# Fitting a nanobody to a charged helical surface

How does a binder grip a surface where a few nonpolar side chains lie among arginines, lysines and a glutamate? Covering nonpolar atoms is generally favorable, but burying a charge without a partner is costly. This is the problem posed by a largely helical site on a conserved domain protein from delta proteobacterium NaphS2.

Target sequence: MDNLSNQVPDLIQDKKFDEAEAVCRKLLRQYPEEIDGLHRYAELYEAQGKNWDAAEYYRKAVAFAEKAGGFGKESVQSFRQKAEKLALAEKG

Starting nanobody: QVQLVESGGGLVQPGGRLRLSCAASGFTSPFSMEQWYRQSPGTERELVAAINILAGILDYGDSVKGRFTISRDNAKTTVYLEMNSLKPEDTATYYCSAVVKGKEYWGRGTQVTVSS

Backbone model:
Amino acid sequence: MDNLSNQVPDLIQDKKFDEAEAVCRKLLRQYPEEIDGLHRYAELYEAQGKNWDAAEYYRKAVAFAEKAGGFGKESVQSFRQKAEKLALAEKG
Amino acid sequence: QVQLVESGGGLVQPGGRLRLSCAASGFTSPFSMEQWYRQSPGTERELVAAINILAGILDYGDSVKGRFTISRDNAKTTVYLEMNSLKPEDTATYYCSAVVKGKEYWGRGTQVTVSS
């Protein structure tokens, strides 16, 4: 799981967005009980300037973390703040 | 004890419709994922449709997107695959799968044949 998840930032840095998305889809399918698929997808949309989609995925990550437990309040708040900033940026 | 059972397969003409069902029984914990795969003789299994339940996200194989829809009933004991605009290349054995507590379970499959 960690090796697959860590490919996403490298692919984003290299502007290989279609490949990064394929890895994000694989994370969601193969590791549905890990937050990584949601988090990496949010980062992918953010890197592409797709602010509405990025905000949606950060909100999904918040909901996942609150339901699963074991995440620190600061981590969850960081995802929540990201979602709010991206939603505001999209509205102008 | 735990069981996934597919039903609804059969023979249908091109352009036709089918609805597959996957009934779950004996499971004591909520699913994290439910999905449909298919396999034709001589090929590897391929993803048809998936619900990542924990994430609230649907995914579809590229060849079926726009034609197939995955859904769950209100009791969350049955997952469905609505198949529209069926093509001969959709002919395959369709398998239901579920993930519970990191463990993957499979049904025995149901045959779908699309032919004139």

All structures and changes in binding described here are predicted, not measured. Numbering runs sequentially along each chain, without an antibody scheme. Each round mutates the parent, meaning the best design so far.

## CDR2 and its surroundings

Round 1 changes N to Y at position 52, in CDR2, and gives a better predicted binder. The asparagine hydrogen-bonds to the backbone of target L28 and rests on target P32, whereas the tyrosine lies against target L28 and R29. Binder D62 gains a salt bridge to target R25, and binder M33 loses contact with target R29. The ring's broader surface may outweigh the lost hydrogen bond. Y52 is carried forward.

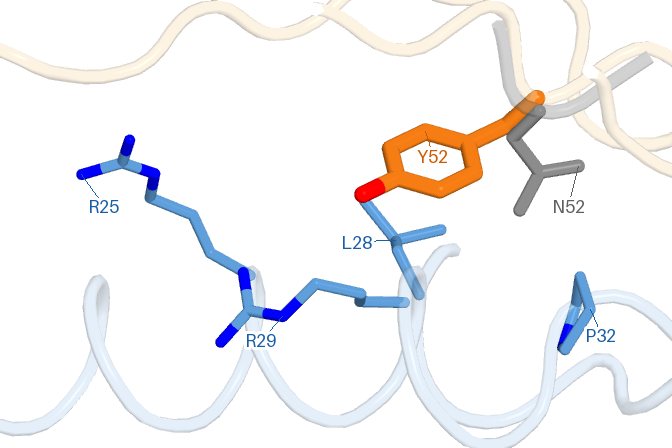
N to Y at position 52, with the old side chain gray, the new one orange and target R25, L28, R29 and P32 blue. Only one of the repeated predictions is pictured each time, with dashes for its possible hydrogen bonds; the text counts only contacts that most of the models share.

Round 2 changes Q to F at position 35, in CDR1, and the variant is expected to be a much weaker binder. The glutamine only grazes target R29, and the mutant has no reliably modelled pose. So slight a contact does not explain the loss.

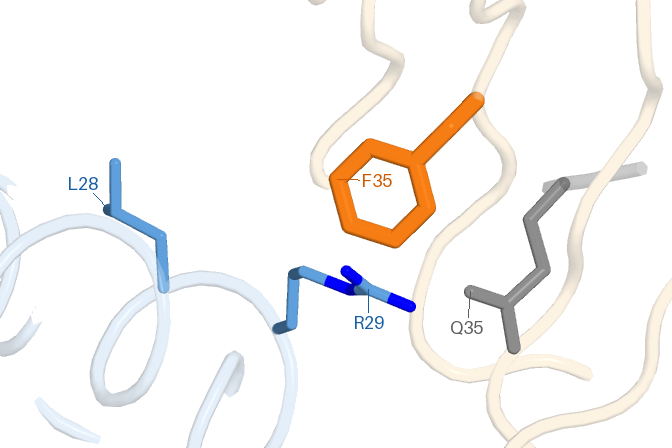
Q to F at position 35, near target L28 and R29.

Round 3 pairs A to K at position 55 with I to V at position 57, making a far poorer predicted binder. In the parent, A55 touches target L38, and I57 meets target L28, Y57 and K60. The variant cannot be placed with confidence. Either a charge beside a leucine or a shorter nonpolar side chain could be responsible.

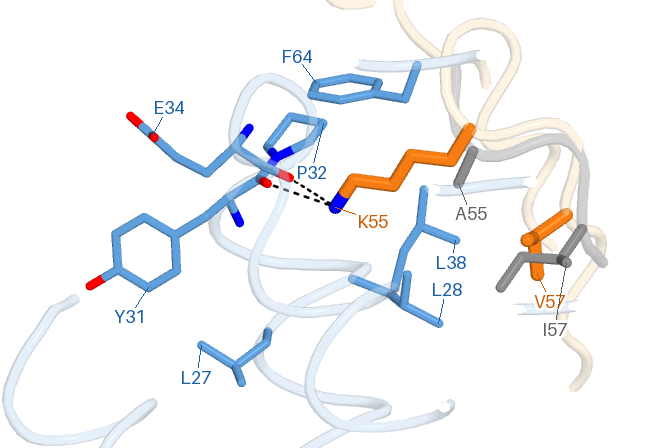
A to K at position 55 and I to V at position 57, with target residues including L28, P32, L38 and F64.

In round 4, Y to V at position 52 yields a much poorer predicted binder. Valine keeps the contact with target L28 but exchanges target R29 for P32. Binder M33 now touches target R29 and binder D59 forms a salt bridge with it, yet these gains apparently cannot replace the tyrosine.

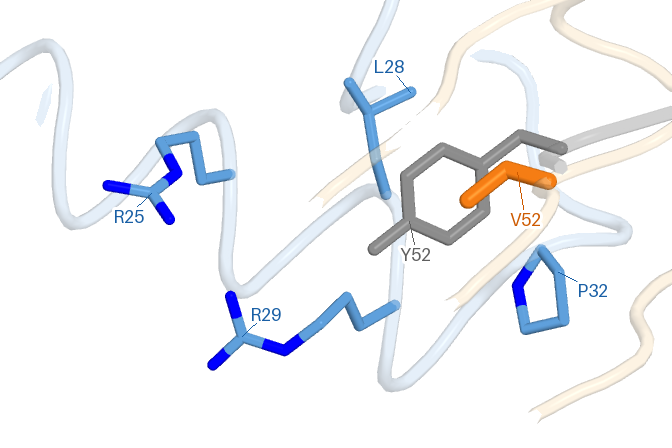
Y to V at position 52, among target R25, L28, R29 and P32.

Round 5 tries Y to R at position 52, and a far weaker binder is expected. Tyrosine's packing against target L28 and R29 gives way to an uncertain pose. Repulsion from target R25 and R29 is a plausible cause.

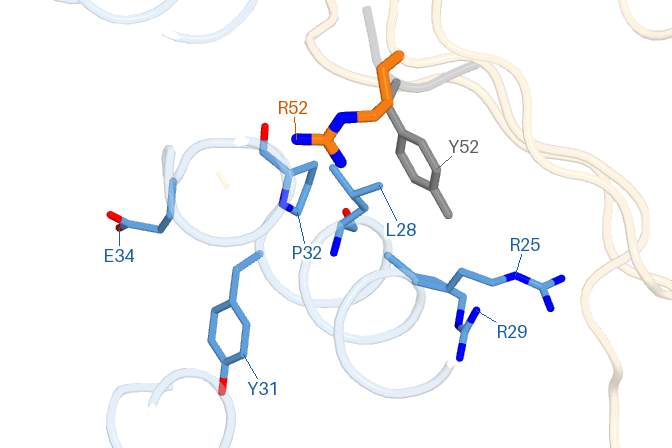
Y to R at position 52, laid onto the parent's pose beside target R25, L28, R29 and P32.

Round 6 combines I to P at position 57 with V to P at position 100, in CDR3. The result is a much poorer predicted binder. The parent's I57 contacts target L28, Y57 and K60, while its V100 just brushes target E33. No dependable pose emerges for the mutant. Proline restricts the backbone and removes its amide hydrogen, so either mutation might distort its loop.

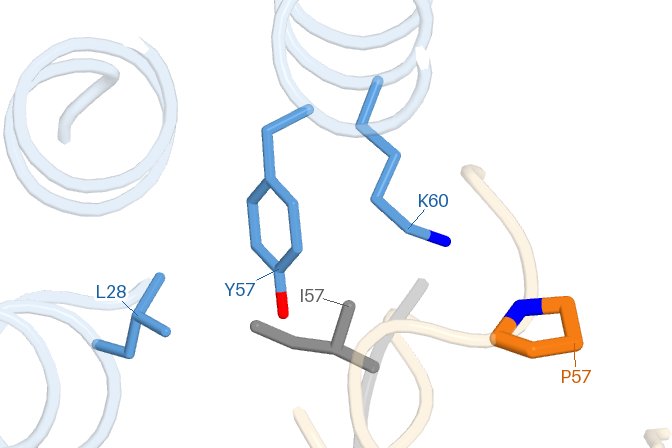
I to P at position 57, with target L28, Y57 and K60.

With Y to F at position 52, round 7 produces a far poorer predicted binder. Phenylalanine retains the ring that meets target L28 and R29, but the complex is no longer modelled confidently. Together with the asparagine, valine and arginine results, this suggests that the position favors a ring bearing a hydroxyl, although the contacts show no hydrogen bond to explain why. The parent still carries Y52 as its only mutation.

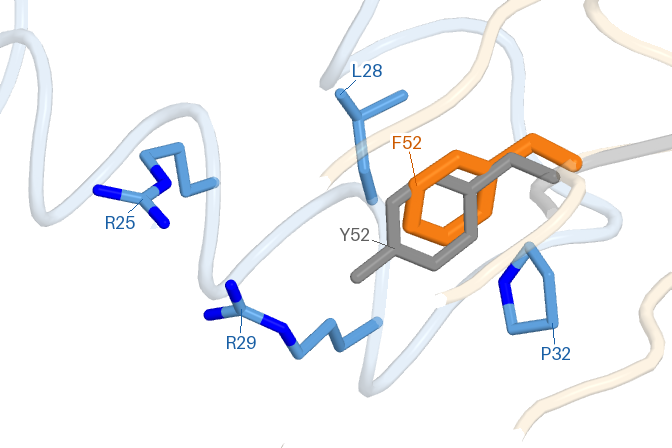
Y to F at position 52, beside target R25, L28, R29 and P32.

## Around the target's P32 and E33 loop

Round 8 changes K to Y at position 101, in CDR3, and the design is expected to be a weaker binder. Both residues hydrogen-bond to target E33 through their backbone, so the contacts leave the decline unexplained. K101 stays.

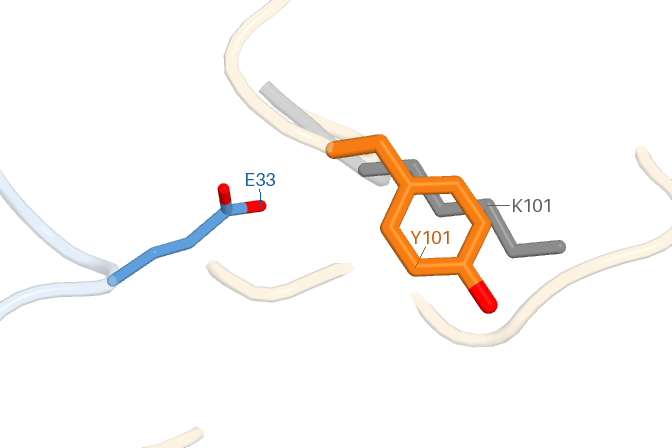
K to Y at position 101, next to target E33.

Round 9 changes A to L at position 55, and the design is expected to be a stronger binder. Alanine reaches only target L38, while leucine also reaches target P32 and F64. Binder I57 picks up target L38, and binder L54 lets go of target F64. The longer side chain probably fills this nonpolar patch more completely. L55 joins the parent.

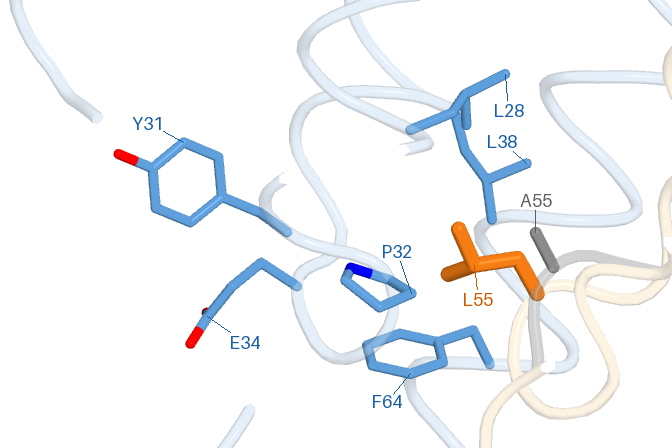
A to L at position 55, with target residues including P32, L38 and F64.

In round 10, M to T at position 33, in CDR1, makes a much poorer predicted binder. Methionine lies against target P32, and the threonine variant finds no trustworthy pose. In this parent, the shorter side chain may be unable to maintain that packing.

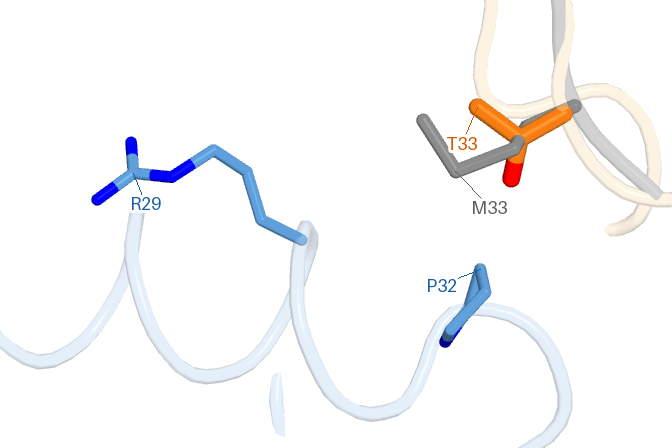
M to T at position 33, laid onto the parent's pose near target R29 and P32.

Round 11 joins M to W at position 33 with D to Q at position 59, and the expectation is a far weaker binder. The parent's M33 touches target P32 and its D59 forms a salt bridge with target R25, while the variant's placement is uncertain. Tryptophan may crowd the proline, and neutral glutamine cannot form a salt bridge, but the two effects cannot be separated.

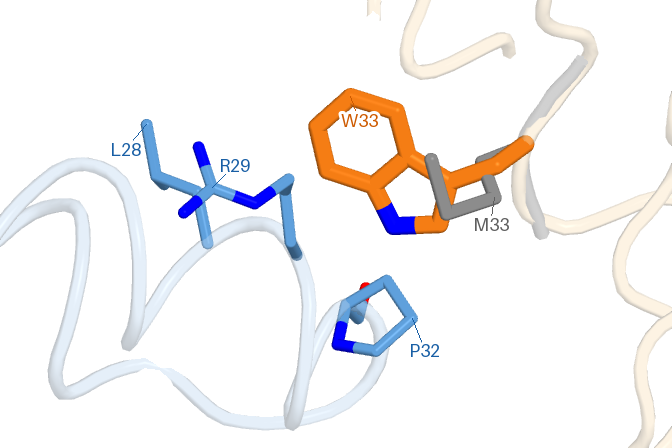
M to W at position 33, laid onto the parent's pose with target L28, R29 and P32.

After K to R at position 101 in round 12, predicted binding is essentially unchanged. In the current parent the lysine only skims target E33, and arginine does likewise, as might be expected of a like-charged swap at the rim. The parent keeps K101.

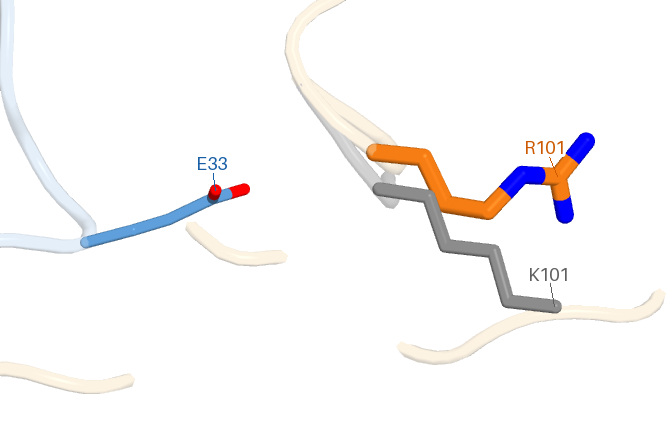
K to R at position 101, beside target E33.

## The CDR1 and CDR2 face

Round 13 combines S to A at position 32 with I to L at position 57, giving a better predicted binder. Binder A32 still rests against target E33 but lacks serine's hydrogen bond to it. Binder L57 keeps target L28, Y57 and K60 while losing target L38, and binder V99 gains contact with target P32. The loops may settle more comfortably, though neither mutation can be credited alone. Both are carried forward.

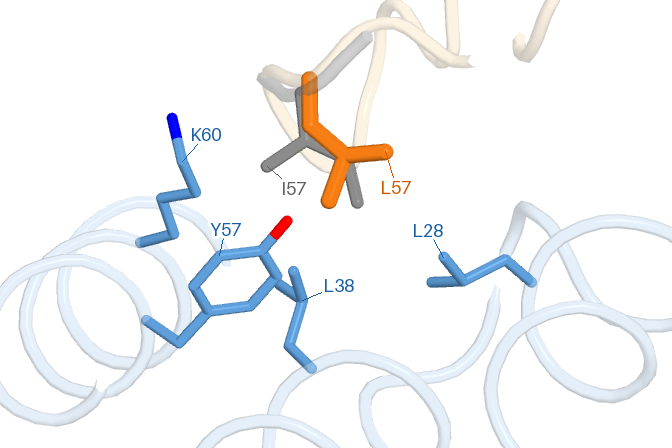
I to L at position 57, among target L28, L38, Y57 and K60.

Round 14 tests M to Y at position 33, and the variant is a far poorer predicted binder. Where methionine sits on target P32, tyrosine yields no credible arrangement. As may be true of tryptophan, a rigid aromatic ring could be too bulky here.

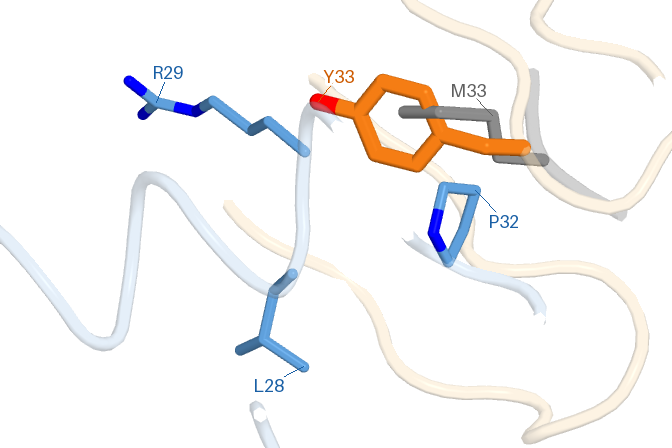
M to Y at position 33, near target L28, R29 and P32.

Round 15 brings L to V at position 55 together with G to N at position 102, and is expected to give a much weaker binder. The parent's L55 covers target P32, L38 and F64, and the backbone of its G102 hydrogen-bonds to target E33. The mutant cannot be positioned reliably. Valine may have too little reach, or asparagine may disfavor a backbone shape that glycine allows. Neither is kept.

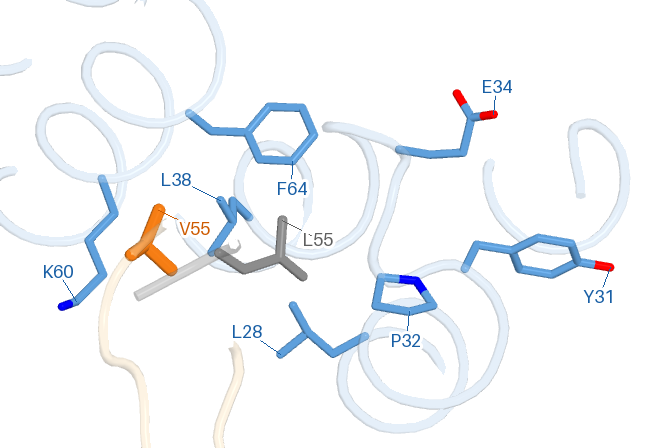
L to V at position 55, with target residues including P32, L38, K60 and F64.

Round 16 returns to M to T at position 33, which now gives a better predicted binder and is kept. Methionine contacts only target P32. Threonine holds that contact, adds target R29 and hydrogen-bonds to the backbone of target L28. The pose shifts, bringing binder F31 against target E33, F64 and K67. Meanwhile binder A32 and L54 leave target E33, and binder Y52 leaves target R29.

This parent differs from that of round 10 only by A32 and L57, so one or both presumably make the shifted pose accessible. A mutation's effect can reverse when its surroundings change.

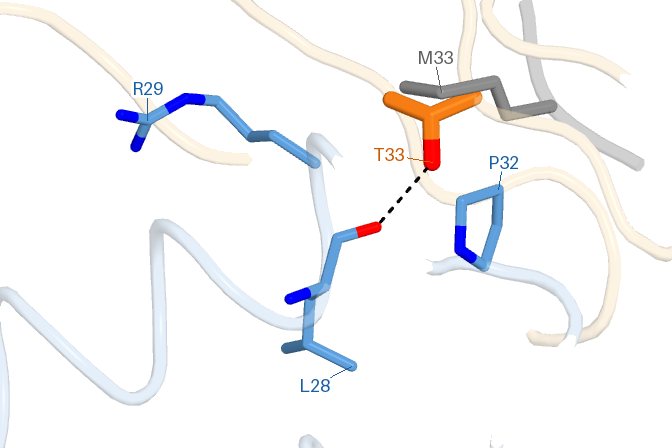
M to T at position 33, with target L28, R29 and P32.

## The whole interface

The best design is that of round 16, carrying A32, T33, Y52, L55 and L57. It is a far better predicted binder than the starting nanobody, and its interface is modelled with confidence.

Final sequence: QVQLVESGGGLVQPGGRLRLSCAASGFTSPFATEQWYRQSPGTERELVAAIYILLGLLDYGDSVKGRFTISRDNAKTTVYLEMNSLKPEDTATYYCSAVVKGKEYWGRGTQVTVSS

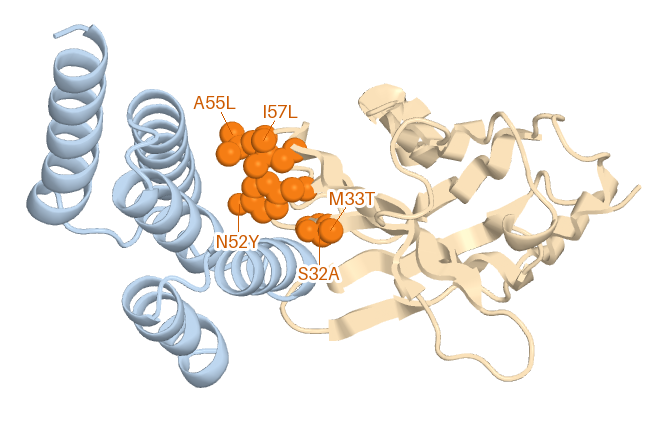
The final complex, with the target pale blue, the binder pale orange and side chains that differ from the start as orange spheres.

The predictions favor a largely nonpolar CDR2 surface. Binder Y52 covers target L28, P32 and L38, while leucines at binder positions 54, 55 and 57 together meet target L38, K60, F64 and K67. The long hydrocarbon stems of lysines can serve as packing surfaces despite their charged tips.

In CDR1, the favored design lays aromatic F31 across target E33, F64, K67 and A68. It uses small, hydroxyl-bearing T33 to reach the backbone of target L28, a benefit seen only alongside binder A32 and L57. At the charged edge, acidic binder D59 pairs with target R25 and R29, and the backbone of binder Y60 also bonds to target R25. Binder L47 and A50 rest on target R29, and binder V99 on target Q30 and P32.

The predictions argue against valine, arginine or phenylalanine at binder position 52, phenylalanine at 35, and tyrosine at 33 or 101. Lysine or valine at 55, proline at 57 or 100, tryptophan at 33, glutamine at 59 and asparagine at 102 also warrant caution, though each appears only in a double mutant.